User: What surface does this nanobody cover on FabG, the 3-oxoacyl-(acyl-carrier-protein) reductase from Botryosphaeriaceae?

Target: MSFARLAGKTAVVTGSSTGIGQAVAFALHTEGAQVVCADLEERRQGSDDTEVPTHEQINKAGGKAIFVQTDVTRADSVKRLVKEAVSHFGRIDIFINNAGVTGQDGSIMLSNEAWDRNFAINARGTSLGCKYAGAQMKKQDQLPSMDRGWIINIAGVQTGSTGESPSKHSLVTDMTQTIAQELRDHDIHVNAITPGYTKMSMPENGLETEEALAAIAKLPEDVAKMVVQLATEESGWMAGNSVSVDSGNATF

Starting nanobody: EVQLQASGGGLVQAGGSLRLSCAASGRTFSDDITAWFRQAPGKEREFVTAIISILNIKSYTDSVKGRFTISRDNAKNTVYLEMNSLKPEDTAVYYCATYVEPDDEGSTTGGIEEYWGQGTQVTVSS

In silico complex, binder last:
Amino acid sequence: MSFARLAGKTAVVTGSSTGIGQAVAFALHTEGAQVVCADLEERRQGSDDTEVPTHEQINKAGGKAIFVQTDVTRADSVKRLVKEAVSHFGRIDIFINNAGVTGQDGSIMLSNEAWDRNFAINARGTSLGCKYAGAQMKKQDQLPSMDRGWIINIAGVQTGSTGESPSKHSLVTDMTQTIAQELRDHDIHVNAITPGYTKMSMPENGLETEEALAAIAKLPEDVAKMVVQLATEESGWMAGNSVSVDSGNATF
Amino acid sequence: EVQLQASGGGLVQAGGSLRLSCAASGRTFSDDITAWFRQAPGKEREFVTAIISILNIKSYTDSVKGRFTISRDNAKNTVYLEMNSLKPEDTAVYYCATYVEPDDEGSTTGGIEEYWGQGTQVTVSS
Repeated sequence: MSFARLAGKTAVVTGSSTGIGQAVAFALHTEGAQVVCADLEERRQGSDDTEVPTHEQINKAGGKAIFVQTDVTRADSVKRLVKEAVSHFGRIDIFINNAGVTGQDGSIMLSNEAWDRNFAINARGTSLGCKYAGAQMKKQDQLPSMDRGWIINIAGVQTGSTGESPSKHSLVTDMTQTIAQELRDHDIHVNAITPGYTKMSMPENGLETEEALAAIAKLPEDVAKMVVQLATEESGWMAGNSVSVDSGNATF
Repeated sequence: EVQLQASGGGLVQAGGSLRLSCAASGRTFSDDITAWFRQAPGKEREFVTAIISILNIKSYTDSVKGRFTISRDNAKNTVYLEMNSLKPEDTAVYYCATYVEPDDEGSTTGGIEEYWGQGTQVTVSS
């Protein structure tokens, strides 16, 4: 029996060419959404020519997807992304802020310098995405469910117990709470996902390195499952929440 | 040309107050993110607070909530950090950083520039 919880909905996913964003785009497609894949490049940095872009994979699987080249840190680029999504699919129902969550090649394990840059990209990209997607959703008609849209903000991946990266703190949680309050009266739901793995998932000793790597490899799929849950009409009472997704030990 | 000047540090007794400034010159920033970080001796640099000008949103790490306040004076192109009820654990070098879109077109640096001020020392004695 096919199941399409998001049938007829249009979703935009930033950072869609790699890792978590790609998994999210696939999961949204699997649930029947049309998908706008937004990223700097169609393919992850460092990929060879044999990698098929996210939107092409969706289309080959019988879905509907486009790619929009987007720099989430530039206001004019995010405005254009929203305009292109509406031009192509007629509206935006789900907007996933996911840029700067992992490295441009999809890597979750980043140097401290790369984490600092991703912190800035994630925070600025999320703020611009919320601003322009929210503005678009406000002026759209309510769906039959009386909802006007869903914005899901994915924070930078939280790693290990060492705390070596100065970007460990995520501004996304505070943004989400504030923006959810602002958009509540417009039937727009704003929630956050804080992906990561606990100290037990990434211990300092070498005996558990294989388990930690396996948990990291599952993270995109686990985040994608949570995105779908937060984007359904059944979760319309949830707003302003930040949900931690710890691969293999996700608890709420 | 673009420079951030962090100032206002000093020696203060526990329970005291300080105000740090992060003044930008060479370019007027609007719609930026300005964050304060601190680094105690022998420890990693940690996030303290940020102001996200696009949305006028402020964020604080848990250990400083209710004691620290970040604000922005657009006319002076300066971000302030008011630190009250200071504790010895707040002793650190404090750094400000500002994140903005590039001033020039065609940048290949991923569409964001970051600028860092020199640190200012805060020492809280018991």

Model: It covers a mostly helical face, where the target's hydrophobic Phe119, Ala120, Leu171 and Met175 lie among charged residues such as Arg124 and Asp174. Nothing here is measured: structures and outcomes alike are computed predictions. Numbering is sequential along each chain, not an antibody scheme. Each nanobody mutant is built on, and compared with, the best design so far, called the template.

User: What does I57T do?

Model: It is expected to hurt. In CDR2, Ile57 lies against the target's Met175, Thr178 and Ile179, while threonine keeps only Thr178. In this template, new contacts elsewhere apparently fail to offset the lost hydrophobic cover.

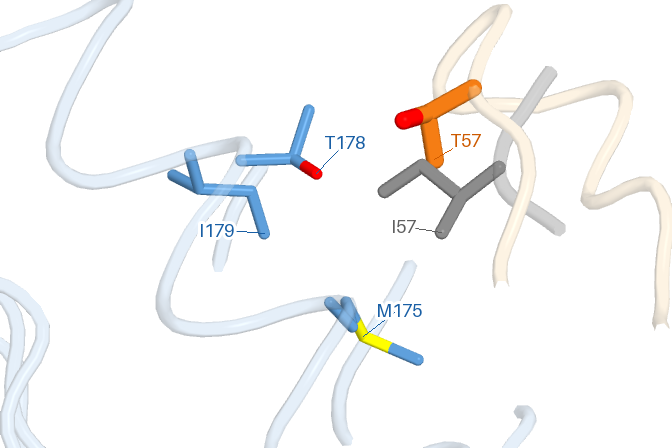
I57T beside Met175, Thr178 and Ile179, with the old side chain gray, the new one orange and target residues blue. In every panel, a dashed line is a polar contact in that particular model; a bond that most other predictions lack is treated as absent in the text.

User: And Y99R?

Model: A large predicted loss. Tyr99 in CDR3 rests on the target's Phe119 and Ala120, a nonpolar patch that probably suits a charge poorly. The mutant cannot be placed reliably, so its contacts are unknown.

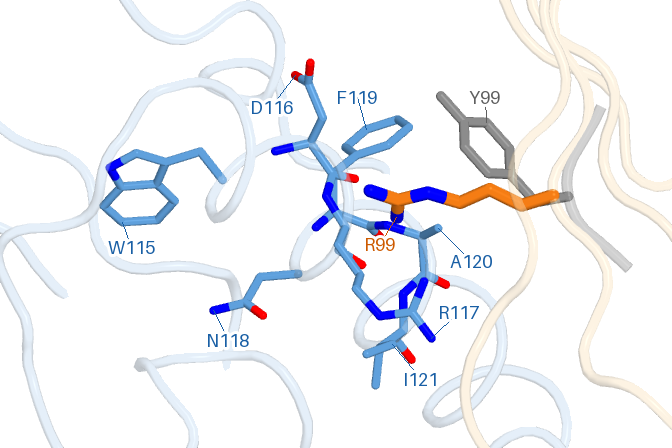
Y99R laid onto the template's pose, near the target's Phe119 and Ala120.

User: How about E101N?

Model: It underperforms in silico. This CDR3 residue trades a salt bridge with the target's Arg124 for a hydrogen bond to Thr73, which suggests that the negative charge matters.

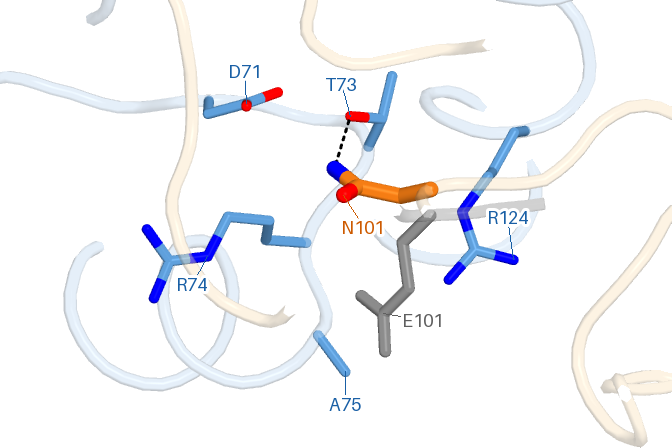
E101N with the target's Thr73 and Arg124.

User: What happens with L55R?

Model: It is expected to hurt badly. Leu55 in CDR2 nestles against the target's Ser127, Lys131 and Ile179. Arginine keeps Ile179 and forms a salt bridge with Glu182, but leaves the others, while the binder's Ile54 loses the target's Leu128. The packing seems worth more than the new charge pair.

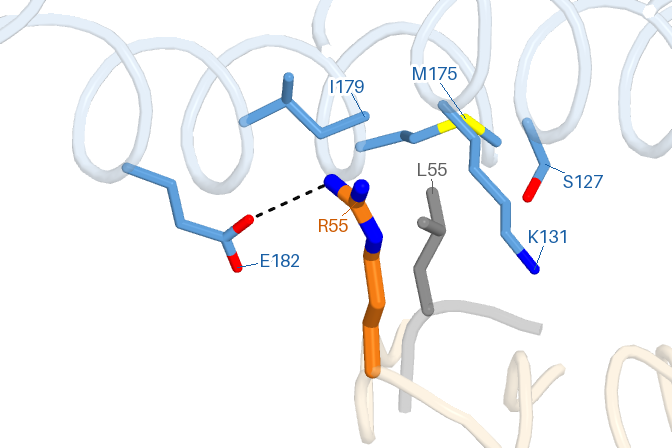
L55R among the target's Ser127, Lys131, Ile179 and Glu182.

User: And D32T?

Model: The prediction is essentially unchanged. Either side chain at this CDR1 position only grazes the target's Arg124, which may explain the tolerance. The template keeps aspartate.

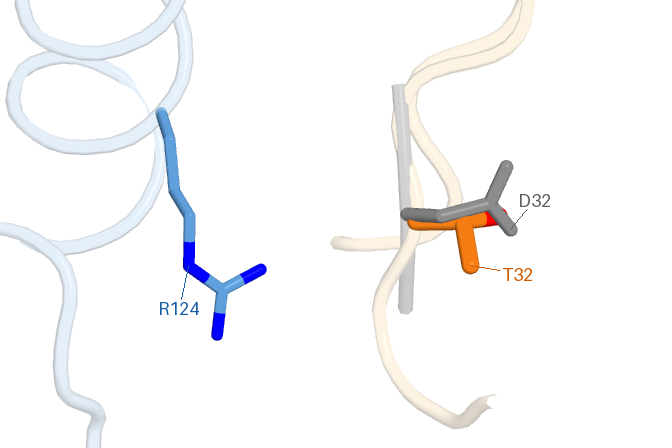
D32T next to the target's Arg124.

User: What about G106I?

Model: It comes out level and is not kept. Neither residue at this CDR3 position makes a lasting contact with the target.

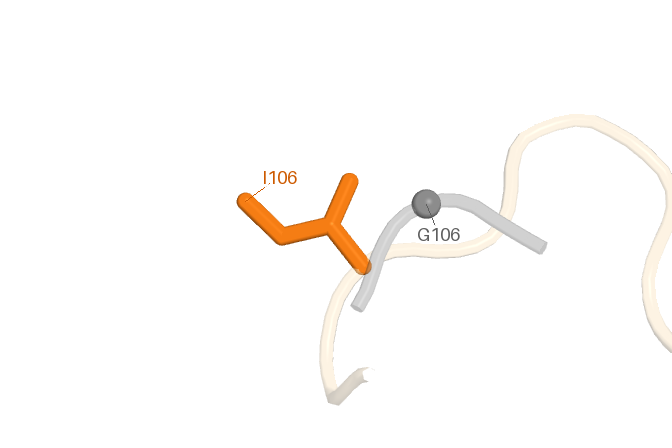
G106I with the template laid onto the new pose and no target residue close enough to draw.

User: What does D31N+I57Y+S59T+G110L do?

Model: It underperforms severely in silico, with no dependable pose. In the template, Asp31's backbone hydrogen-bonds to the target's Arg124, Ser59 bonds to its His169 and Asp174, Ile57 covers its Met175, and Gly110 skims the surface. Bulkier residues may crowd these sites, but no single mutation can be blamed.

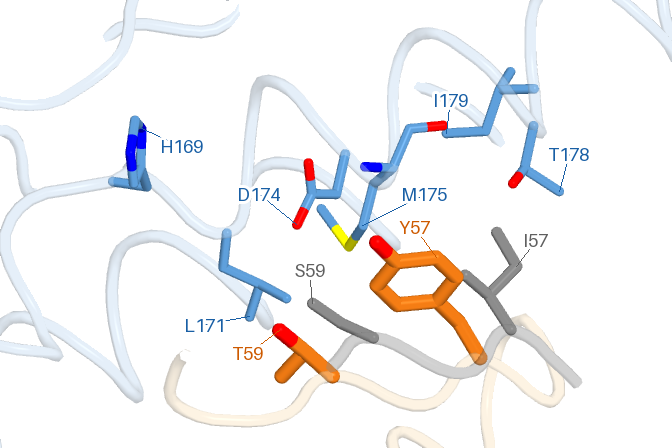
I57Y+S59T near the target's His169, Asp174, Met175 and Thr178.

User: And I57T+E105P+G110P+G111S?

Model: This is a predicted gain and becomes the template. In CDR3, Pro110 settles against the target's Leu40 and Ile121, where glycine made only glancing contacts. Ser111 retains the backbone hydrogen bond to the target's Thr73 and adds bonds to Asp71, while position 105, previously free, brushes its Arg74. Thr57 now meets the target's Asp174 and Met175 and hydrogen-bonds to Thr178. Since I57T alone is unfavorable, the other mutations probably compensate for it or change how it sits.

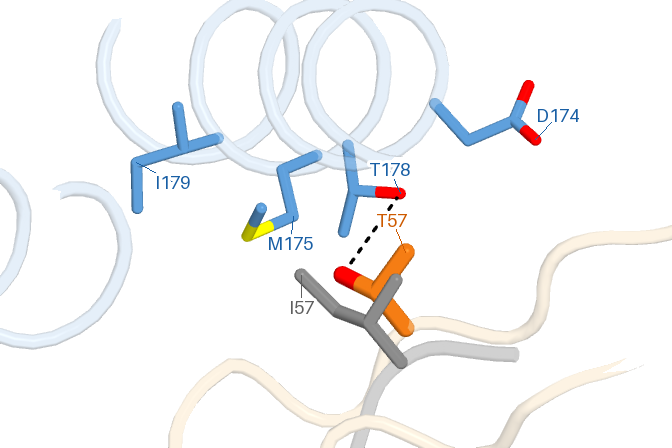
I57T beside the target's Asp174, Met175, Thr178 and Ile179.

User: How does T57R+Y99K+E101D+G106I fare?

Model: The predicted loss is large, and no trustworthy pose emerges. Positive charges replace Thr57, by the target's Met175, and Tyr99, on its Ala120. Aspartate also shortens the side chain that reaches the target's Arg124. Any of these could contribute, whereas G106I alone is neutral in the earlier template.

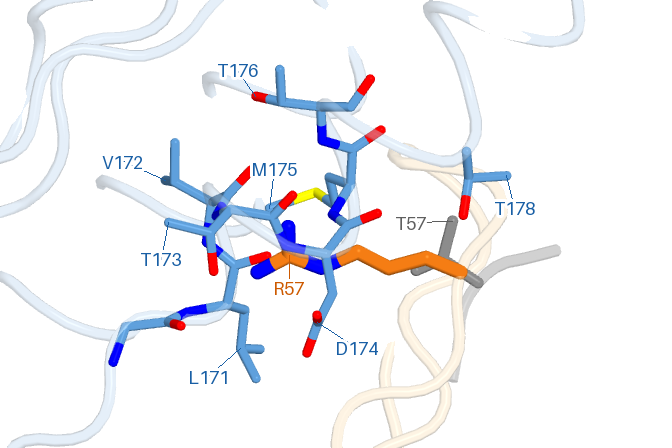
T57R laid onto the template's pose, near the target's Asp174, Met175 and Thr178.

User: And Y99F?

Model: It makes no appreciable difference, so tyrosine stays. Phenylalanine keeps the target's Ala120 and also meets Phe119, suggesting that the ring matters and the hydroxyl is dispensable.

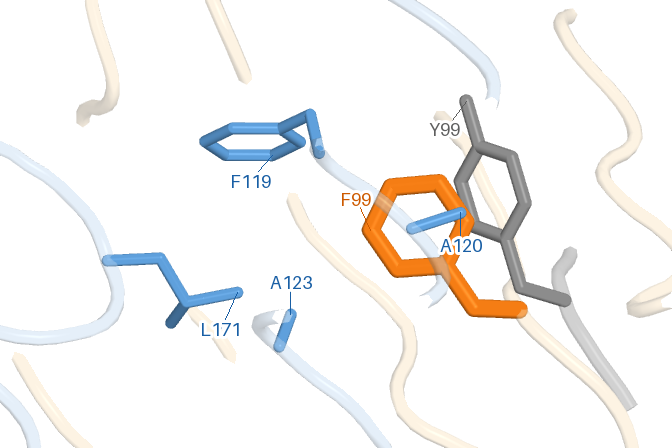
Y99F with the target's Phe119 and Ala120.

User: What about N56W+S59A+T109V+P110S?

Model: This mutant is expected to hurt greatly. Ala59 cannot make serine's hydrogen bond to the target's Asp174, and Ser110 exchanges packing against its Leu40 and Ile121 for hydrogen bonds to Asp71 and Arg117. Binder positions 56 and 109 go from faint contact to nothing steady. The changes at 59 and 110 look likeliest to matter, though neither is isolated.

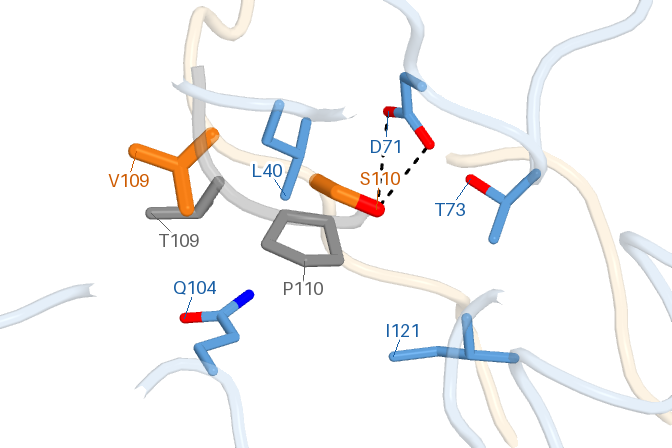
T109V+P110S near the target's Leu40, Asp71 and Ile121.

User: What does I52V+D104R do?

Model: It outperforms the template in silico, and both mutations carry forward. In CDR2, Val52 keeps the target's Met175 but gives up Leu171. In CDR3, position 104 loses its backbone hydrogen bond to the target's Arg74 and merely brushes it. These contacts do not explain the gain.

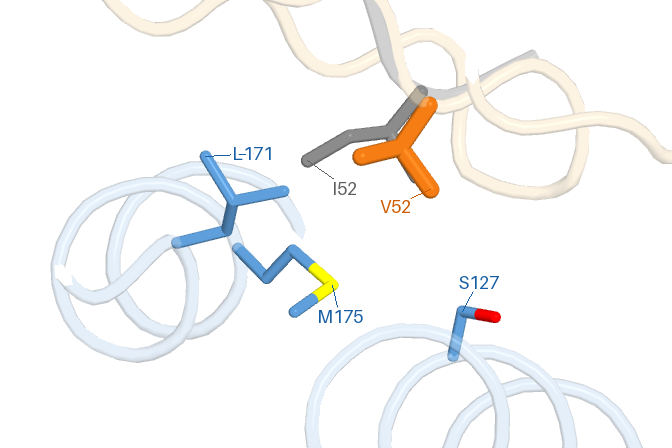
I52V beside the target's Ser127, Leu171 and Met175.

User: And P110N?

Model: A predicted loss. Proline's packing against the target's Leu40, Thr73 and Ile121 gives way to a backbone hydrogen bond to Arg117, and the binder's Phe47 and Ser59 lose the target's His169. A rigid, nonpolar ring seems to suit this site better than a polar side chain.

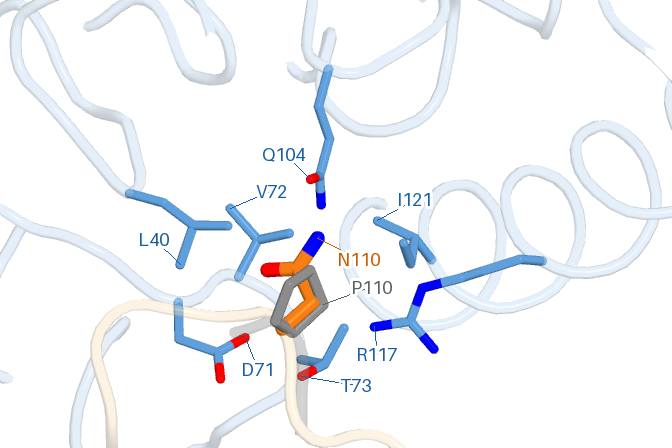
P110N among the target's Leu40, Thr73, Arg117 and Ile121.

User: How about I54F+N56E+S59P+R104G?

Model: It underperforms by a wide margin in silico, and the pose shifts. Pro59 loses serine's hydrogen bonds to the target's His169 and Asp174, while Phe54 leaves its Leu128 and reaches Cys130 and Ile179. Glu56 and Gly104 gain backbone bonds to the target's Glu182 and Arg74, respectively, but the binder's Phe47 comes off the target's Phe119 and His169. The proline or the larger ring may unseat the binder, though their effects cannot be separated.

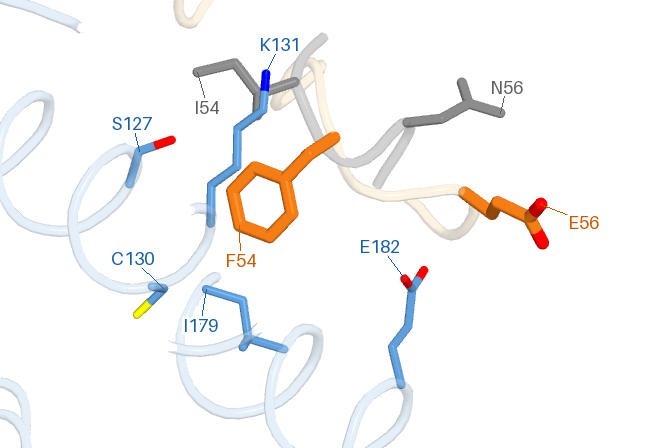
I54F+N56E with the template laid onto the new pose, near the target's Cys130, Lys131, Ile179 and Glu182.

User: What happens with T34N?

Model: It is expected to help and joins the template. Neither residue at this CDR1 position holds a target contact, but the binder's Pro102 gains a backbone hydrogen bond to the target's Arg74. The effect may be indirect, through the positioning of CDR3.

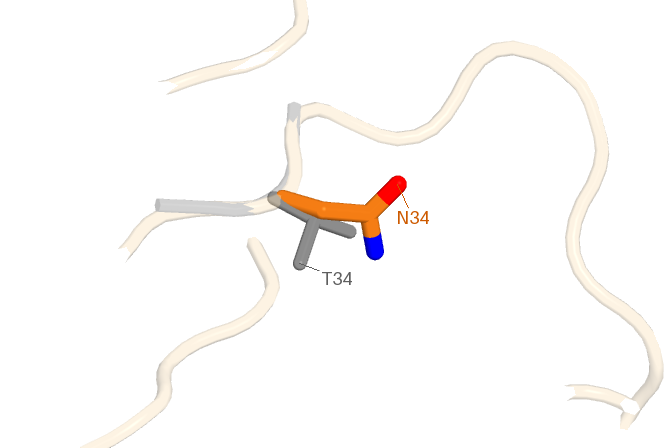
T34N, with no target residue close enough to draw.

User: And D31Q+I33V+Y99I+E101D?

Model: That brings a large predicted loss and a different pose. In the template, these positions engage the target's Arg124, Phe119 and Ala120. In the mutant they lie elsewhere, around its Leu213, Lys218 and Pro220, with Asp101 near the like-charged Glu221 of the target. Changing them together probably removes the anchors for the original site.

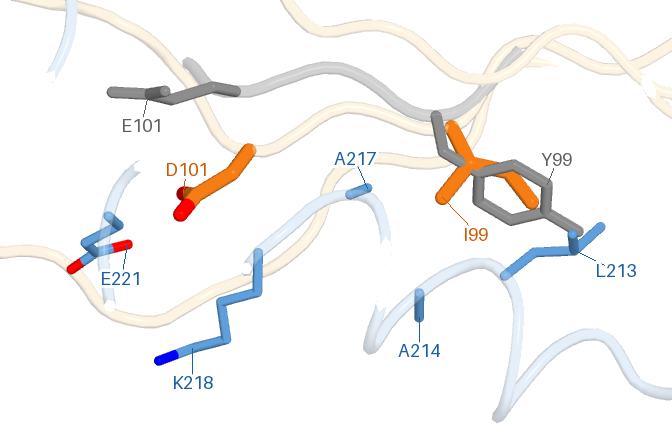
Y99I+E101D with the template laid onto the new pose, near the target's Leu213, Ala214, Lys218 and Glu221.

User: Which design is best overall?

Model: The one carrying T34N+I52V+I57T+D104R+E105P+G110P+G111S, a large predicted gain over the start, with a confidently modelled interface.

Its sequence: EVQLQASGGGLVQAGGSLRLSCAASGRTFSDDINAWFRQAPGKEREFVTAIVSILNTKSYTDSVKGRFTISRDNAKNTVYLEMNSLKPEDTAVYYCATYVEPDRPGSTTPSIEEYWGQGTQVTVSS

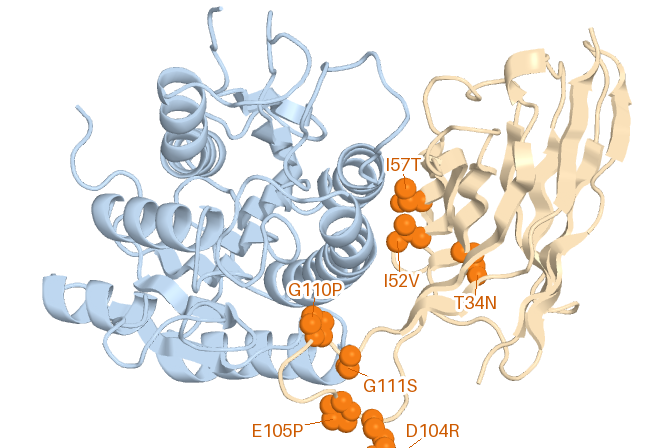
The whole final complex, with the target pale blue, the binder pale orange and side chains that differ from the start as orange spheres.

User: What does this target want from a binder?

Model: The predictions favor nonpolar cover bordered by well-placed polar groups. In CDR3, that means an aromatic ring at 99 over the target's Phe119 and Ala120, and glutamate at 101 for its Arg74 and Arg124. Proline at 110 fits the target's Leu40 and Ile121, and serine at 111 bonds to its Asp71 and Thr73, although that serine is never tested alone.

In CDR2, they favor aliphatic residues at 52, 54 and 55 around the target's Leu128 and Met175, and serine at 59 for its His169 and Asp174. Threonine at 57 is favored only alongside the CDR3 changes. The framework's Phe47 adds hydrophobic cover, and asparagine at 34 appears to help indirectly.

They disfavor arginine at 55 or 99, a neutral amide at 101 and polar replacements at 110. Trading established packing for a new salt bridge or hydrogen bond tends to be a predicted loss on this surface.